Designing a nanobody against a bacterial bAvd-like domain

The target is a bacterial protein containing a bAvd-like domain, and the sequence here may cover just one domain.

Target sequence: MSLDKLQVYTKTSDYMCWLFPITTAFPKAQRFVLAQRIENTVLSIIECIIESNASRQKVPLIRQALTKLEVLQVLMRFAKDQRFVSLKQYEISSQRLAEIGRLLGGWMRQARQHESRSNPHAQSKPLGGQFGNPG

The site is a helical surface with both hydrophobic and polar side chains. The binder is a 120-residue nanobody whose loops, CDR1, CDR2 and CDR3, are carried on a framework.

Starting design: QVQLVETGGGLVQAGGSLRLSCAASGNIRRILMAGWFRQAPGKQRELVAAINIVGSTYYADSVKGRFTISRDNTKGSVYLQMNSLKPEDTAVYYCAAWVPLSRGNFQLYWGRGTQVTVSS

The two are predicted to dock like this:
């Protein structure tokens, strides 16, 4: 799928564009450490989305994106607690990140269903057979 | 290794226009996100405009409606059209870009800056 038609990509890229002036305004000492970490985390999520769009095995990549999103939420809360991000900016960030999370979650569910149909062995519930009576 | 080079700065009368250009050199294959910053003497560097790879833009309130950022993804070039210039726009303008170094690792690069001077 073309990236410009993938809603999770466009929303995450737009988030980075919105975020950039905010992290650039951090105090110089925190710009080098916290701001750069936040920016790299967002860019890493975008990278996972691009890789997932190009991959037949999407679930692990979408899972990585979701994990990085959790890290990003922690970092943004820390930035708000340190007053590098205003309460209003934090609320807008939280709303936008929640939407991205819903898009990633939906994409992962869709990818799991497709990969399960493409791999019939995933339907046999091997966990049940591994621990007890093979079903 | 990656260098950003700004051109198009200069002296202009209030109300005038300038177009800044930023070209990447070196091993850069793709700019994921880019922006223009400015710094007046004795002031902190501020973001003026930014653009992502799909063309979505941000503008500082002080320049909305007067400045337009754009990019040419095939050339890796970024532009800032500055119209209705005011003396308070006087500053050194810096191009900035996020460039992937490796998976999960991105570096912000800065140009050397180009002077924009708006006389009254």
């Amino acid at each position: 799928m073309s990236l410009d038609k993938l809603q999770v990509y466009t929303k995450t890229s737009d988030y980075m564009c919105w975020l950039f002036p905010i992290t650039t305004a951090f105090p110089k000492a925190q710009r080098f450490v916290l701001a750069q970490r936040i920016e790299n985390t967002v860019l890493s999520i975008i990278e996972c989305i691009i890789e997932s769009n190009a991959s037949r095995q999407k679930v692990p990549l979408i899972r990585q994106a979701l994990t990085k999103l959790e890290v990003l939420q922690v970092l943004m809360r820390f930035a708000k607690d340190q007053r590098f991000v205003s309460l209003k900016q934090y609320e807008i960030s939280s709303q936008r990140l929640a939407e991205i999370g819903r898009l990633l979650g939906g994409w992962m569910r869709q990818a799991r269903q497709h990969e399960s149909r493409s791999n019939p062995h995933a339907q046999s519930k091997p966990l049940g057979g591994q621990f007890g009576n093979p079903g | 290794q990656v260098q950003l080079v700004e051109t198009g700065g200069g002296l202009v009368q209030a109300g005038g226009s300038l177009r800044l250009s930023c070209a990447a050199s070196g091993n850069i294959r793709r700019i994921l996100m880019a922006g223009w910053f400015r710094q007046a003497p004795g002031k902190q560097r501020e973001l003026v405009a930014a653009i992502n790879i799909v063309g979505s833009t941000y503008y500082a309130d002080s320049v909305k409606g007067r400045f337009t950022i754009s990019r040419d993804n095939t050339k890796g070039s970024v532009y800032l059209q500055m119209n209705s210039l005011k003396p308070e726009d006087t500053a050194v303008y810096y191009c900035a870009a996020w460039v992937p170094l490796s998976r999960g690792n991105f570096q912000l690069y800065w140009g050397r800056g180009t002077q924009v001077t708006v006389s009254s």

Residues are numbered sequentially along each chain, without an antibody numbering scheme. All structures and effects described here are model predictions, untested by experiment. Each variant makes one substitution in the working design, the best so far, and is compared with it.

1. What does A to V at position 50, in the binder's CDR2, do? The variant is predicted to bind far worse. Alanine only grazes target C17 and F20, and valine leaves no reliable binding pose. There may be too little room for a branched side chain.

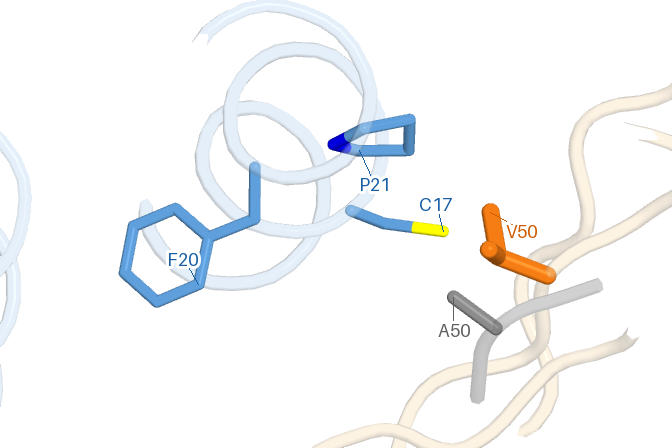
A to V at position 50 near target C17, F20 and P21, with the old side chain gray, the new one orange and target residues blue, as in all close-ups. Only one of the repeated predictions is pictured each time, with dashes for its possible hydrogen bonds; the text goes by what most predictions agree on, which may be fewer bonds.

2. How does F to W at position 106, in CDR3, fare? Computed binding goes down sharply. Phenylalanine lies against target N40, L43, S44 and E47, and its backbone hydrogen-bonds to N40. With tryptophan the binder cannot be placed confidently, perhaps because the larger ring fits poorly.

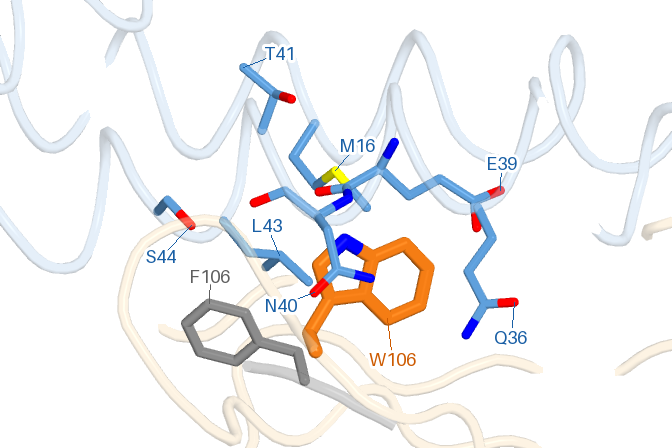
F to W at position 106, with the variant laid onto the earlier pose, near target N40, L43 and S44.

3. What follows from S to R at position 102, also in CDR3? The substitution is predicted to be damaging. Both side chains only brush target E47, so the added positive charge gains no salt bridge. The contacts do not explain the decline.

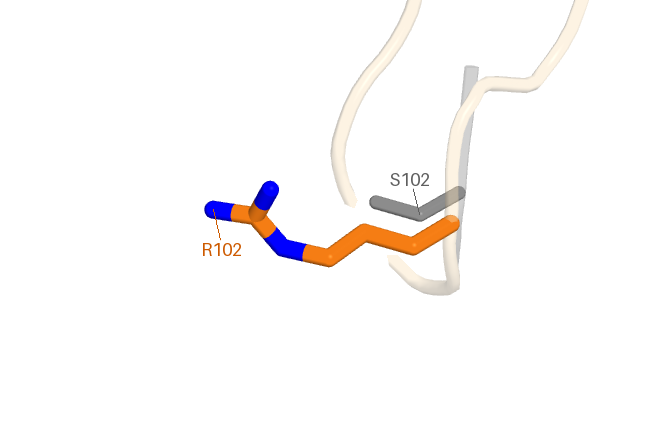
S to R at position 102, with no target residue close enough to draw.

4. What about L to Y at position 32, in CDR1? This variant is predicted to bind better. Leucine has no steady contact, whereas tyrosine rests against target I46, E47 and I50. Covering the isoleucines with a ring probably outweighs the contact lost between binder W98 and target M16. Y32 enters the working design.

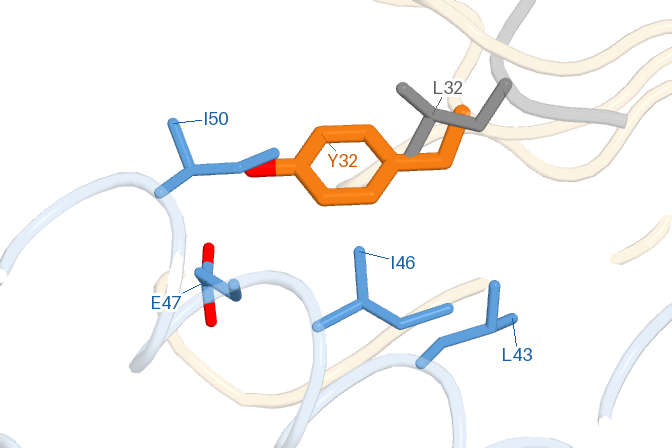
L to Y at position 32 beside target L43, I46, E47 and I50.

5. And Y to T at position 32? Computed binding falls steeply. Threonine, like leucine, makes no lasting contact, suggesting that this patch takes a longer reach. Binder N52 also loses its hydrogen bond to target S13, and binder R103 its packing against target E51. Y32 stays.

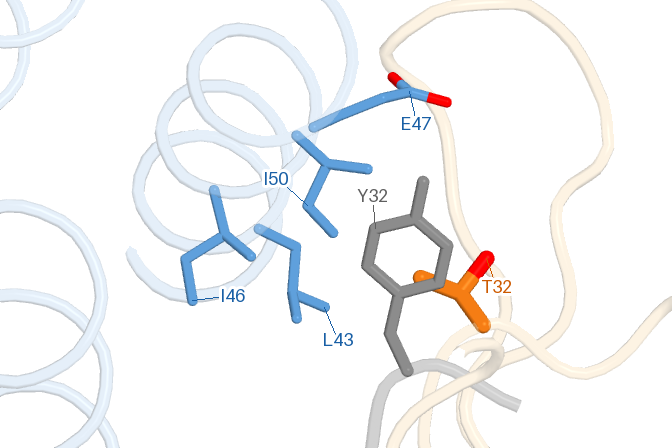
Y to T at position 32 beside target L43, I46, E47 and I50.

6. What happens with F to Y at position 106? The substitution is predicted to be very damaging. Phenylalanine's packing against target N40, L43 and E47 gives way to an uncertain pose. Tyrosine adds only a hydroxyl, which may lack space or a polar partner here.

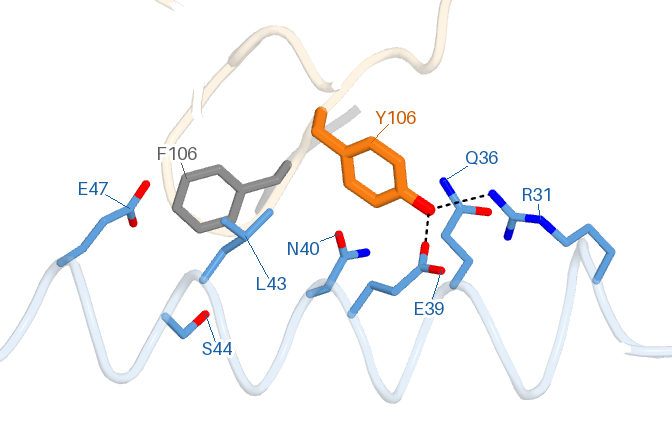
F to Y at position 106 near target N40, L43, S44 and E47.

7. How does W to N at position 98, in CDR3, compare? It is predicted to be tolerated, with binding about unchanged. Tryptophan covers target F20, E39 and L43, while asparagine keeps only L43. Binder L108 now meets target F20, possibly compensating. A broad contact thus need not be essential, though the working design retains W98.

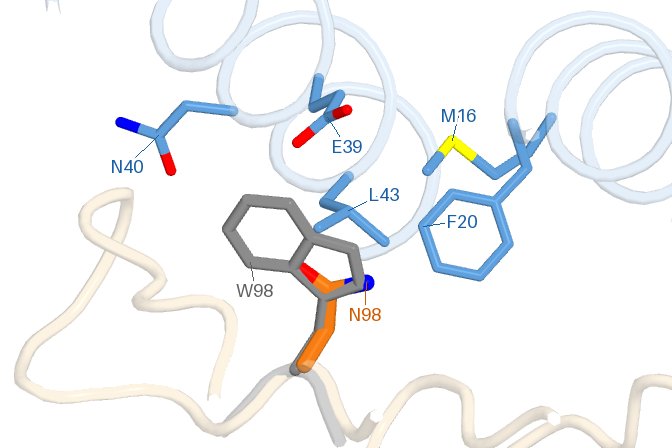
W to N at position 98 near target F20, E39 and L43.

8. What is the effect of M to F at position 33, in CDR1? Computed binding goes up. Methionine touches target M16 and F20, and phenylalanine adds C17, while binder W98 gains contact with target T24. The rigid ring plausibly fills this hydrophobic patch better than flexible methionine. F33 is carried forward.

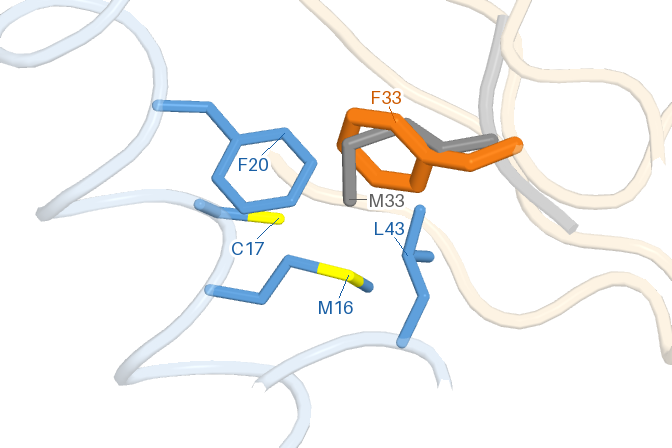
M to F at position 33 beside target M16, C17 and F20.

9. What does V to F at position 54, in CDR2, bring? The variant is predicted to bind worse. Phenylalanine keeps valine's contacts with target L3 and Y9 and also reaches I50. Touching more of the target is no guarantee of improvement, and the contacts leave this result unexplained.

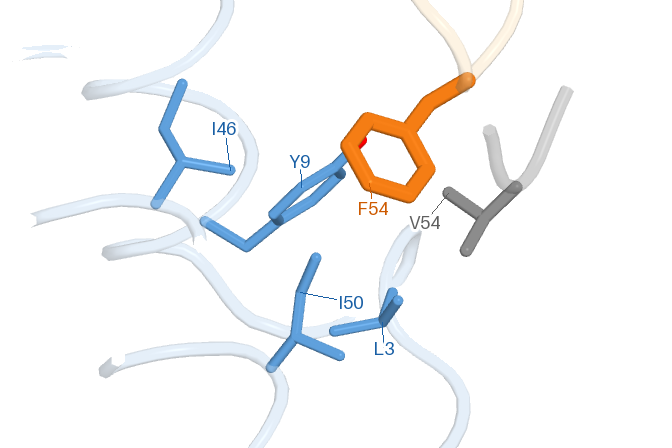
V to F at position 54 near target L3, Y9 and I50.

10. How about Y to P at position 58, in CDR2? Computed binding goes down. Both residues lie against target C17, so the contacts offer no clear cause. Proline removes the aromatic ring and constrains the backbone, and either could matter.

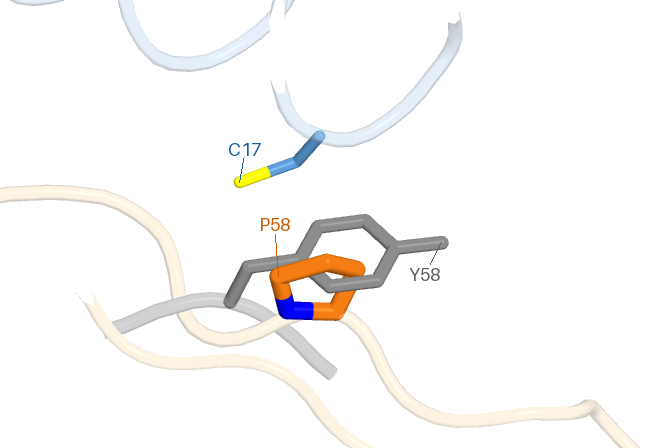
Y to P at position 58 next to target C17.

11. What comes of F to Q at position 106? Binding is predicted to be much worse. The ring that rests on target N40, L43 and E47 is gone, and no dependable pose emerges. Despite the polar neighbours, a flexible amide seems a poor replacement for a flat, nonpolar surface.

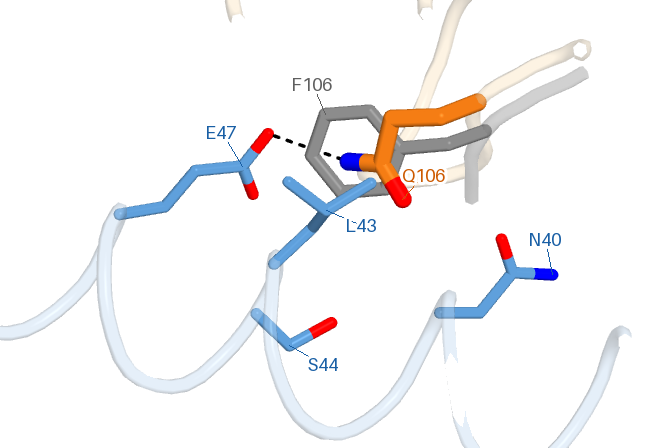
F to Q at position 106 near target N40, L43, S44 and E47.

12. What does N to S at position 52, in CDR2, do? The substitution is predicted to be advantageous. Asparagine at this stage hydrogen-bonds to target Y9, whereas serine bonds to S13. Binder G104 gains a backbone hydrogen bond to target N40, and binder F106 gains contact with target S44. The shorter side chain may let the nanobody settle more snugly. S52 joins the working design.

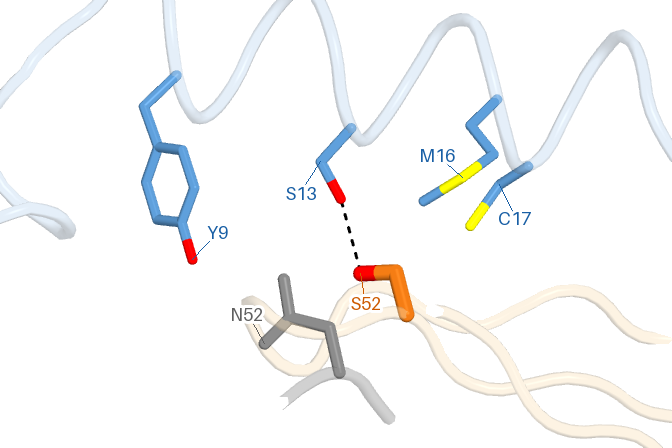
N to S at position 52 near target Y9 and S13.

13. How does F to N at position 33 fare? Computed binding drops heavily. Phenylalanine sits against target M16, C17 and F20, while asparagine merely skims S13, M16 and C17. Among shifts elsewhere, binder S52 loses its hydrogen bond and binder Y58 leaves target P21. A small polar residue probably leaves the hydrophobic patch poorly covered.

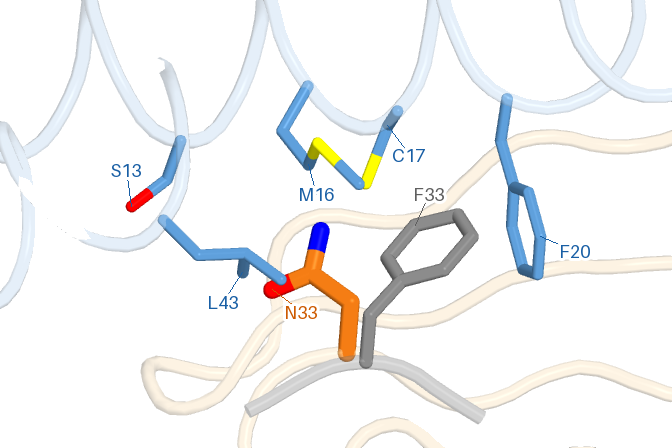
F to N at position 33 beside target M16, C17 and F20.

14. What about G to T at position 104, in CDR3? This variant is predicted to bind far worse. Glycine's backbone hydrogen-bonds to target N40, S44 and E47, and threonine keeps only the bond to S44. Binder Y32 also loses target I50, and binder R103 its packing against target E51. Having no side chain likely lets the loop hug the helix.

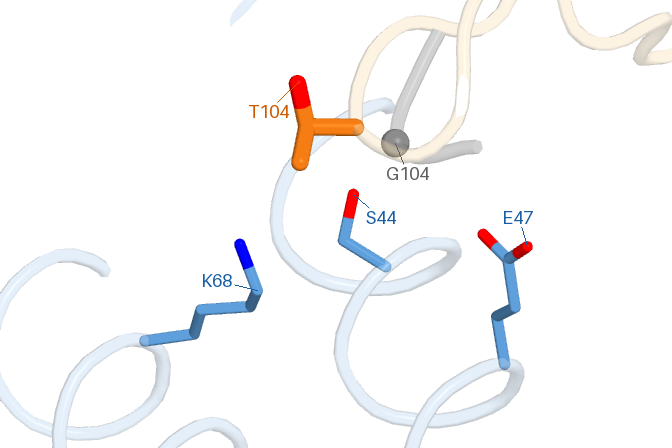
G to T at position 104 near target S44 and E47.

15. What follows from F to L at position 106? It is predicted to be strongly damaging. Leucine keeps target L43 and the backbone bond to N40, and adds a backbone bond to Q36, but trades S44 and E47 for F20 and E39. Binder Y32 loses target E47 and I50. Since larger, polar and aliphatic replacements all fare badly, phenylalanine's particular shape seems to matter.

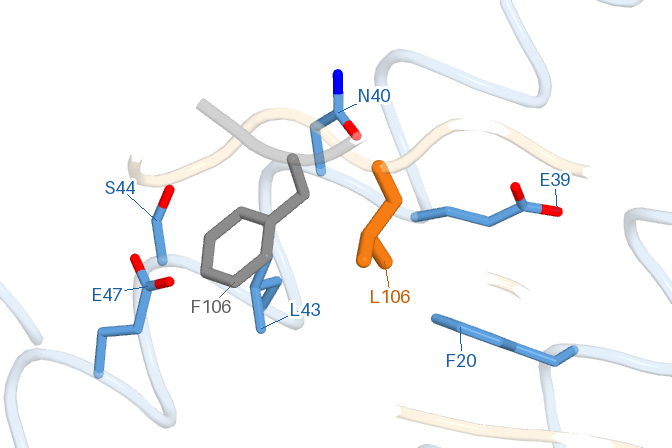
F to L at position 106 near target F20, E39, L43, S44 and E47.

16. And F to L at position 33? Computed binding stays about level. Leucine holds target M16 and F20 but not C17. Binder F37, L47 and A50 come against target F20 as binder W98 leaves it. Given the result with asparagine, well-fitting hydrophobic bulk appears to matter more than aromaticity. F33 remains in the working design.

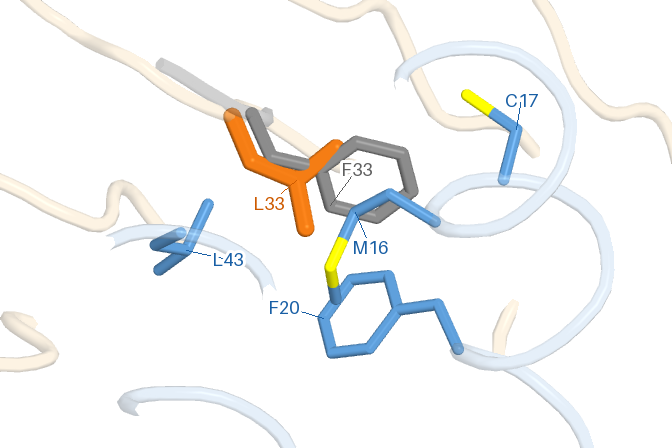
F to L at position 33 beside target M16, C17 and F20.

17. What happens with Y to L at position 58? The variant is predicted to bind much worse. Tyrosine now lies against target P21, whereas leucine touches C17, and binder W98 loses target T24. Aromatic rings pack well on proline, and the declines with both replacements suggest that the ring is useful here.

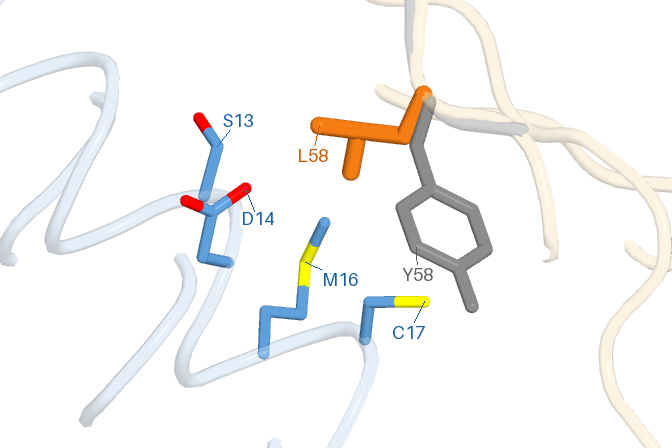
Y to L at position 58, with the old binder laid onto the new pose, near target S13, D14, M16 and C17.

The best design is variant 12, which combines L to Y at position 32, M to F at position 33 and N to S at position 52. It is predicted to bind far better than the starting design, with a confidently modelled interface.

Final design: QVQLVETGGGLVQAGGSLRLSCAASGNIRRIYFAGWFRQAPGKQRELVAAISIVGSTYYADSVKGRFTISRDNTKGSVYLQMNSLKPEDTAVYYCAAWVPLSRGNFQLYWGRGTQVTVSS

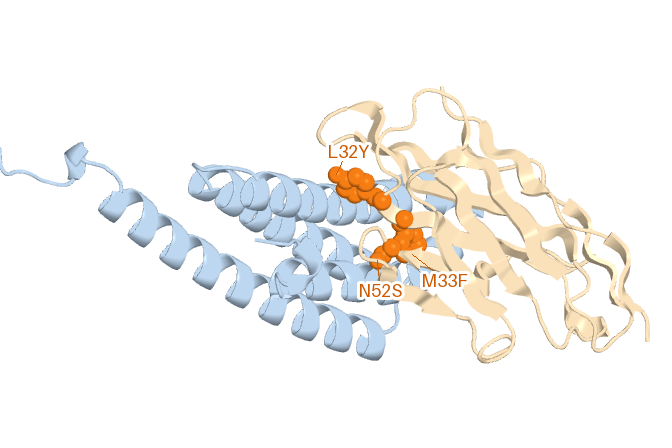
The final complex, with the target pale blue, the binder pale orange and side chains that differ from the start as orange spheres.

Against this target, the predictions favor hydrophobic coverage from CDR1: tyrosine at binder position 32 over target L43, I46, E47 and I50, and phenylalanine or leucine at position 33 over target M16 and F20. In CDR3 they favor G104, whose backbone bonds to the helix, and specifically F106, against target L43, S44 and E47. In CDR2 they favor a small, polar S52 bonding to target S13, and an aromatic Y58 on target P21. Binder R103 forms a salt bridge with target E51 and binder S56 a hydrogen bond with target D14, though neither is varied here, while position 98 tolerates asparagine.

The predictions argue against small polar residues at binder positions 32 and 33, added bulk at 50, 54 and 104, arginine at 102, proline or leucine at 58, and every replacement tried for F106.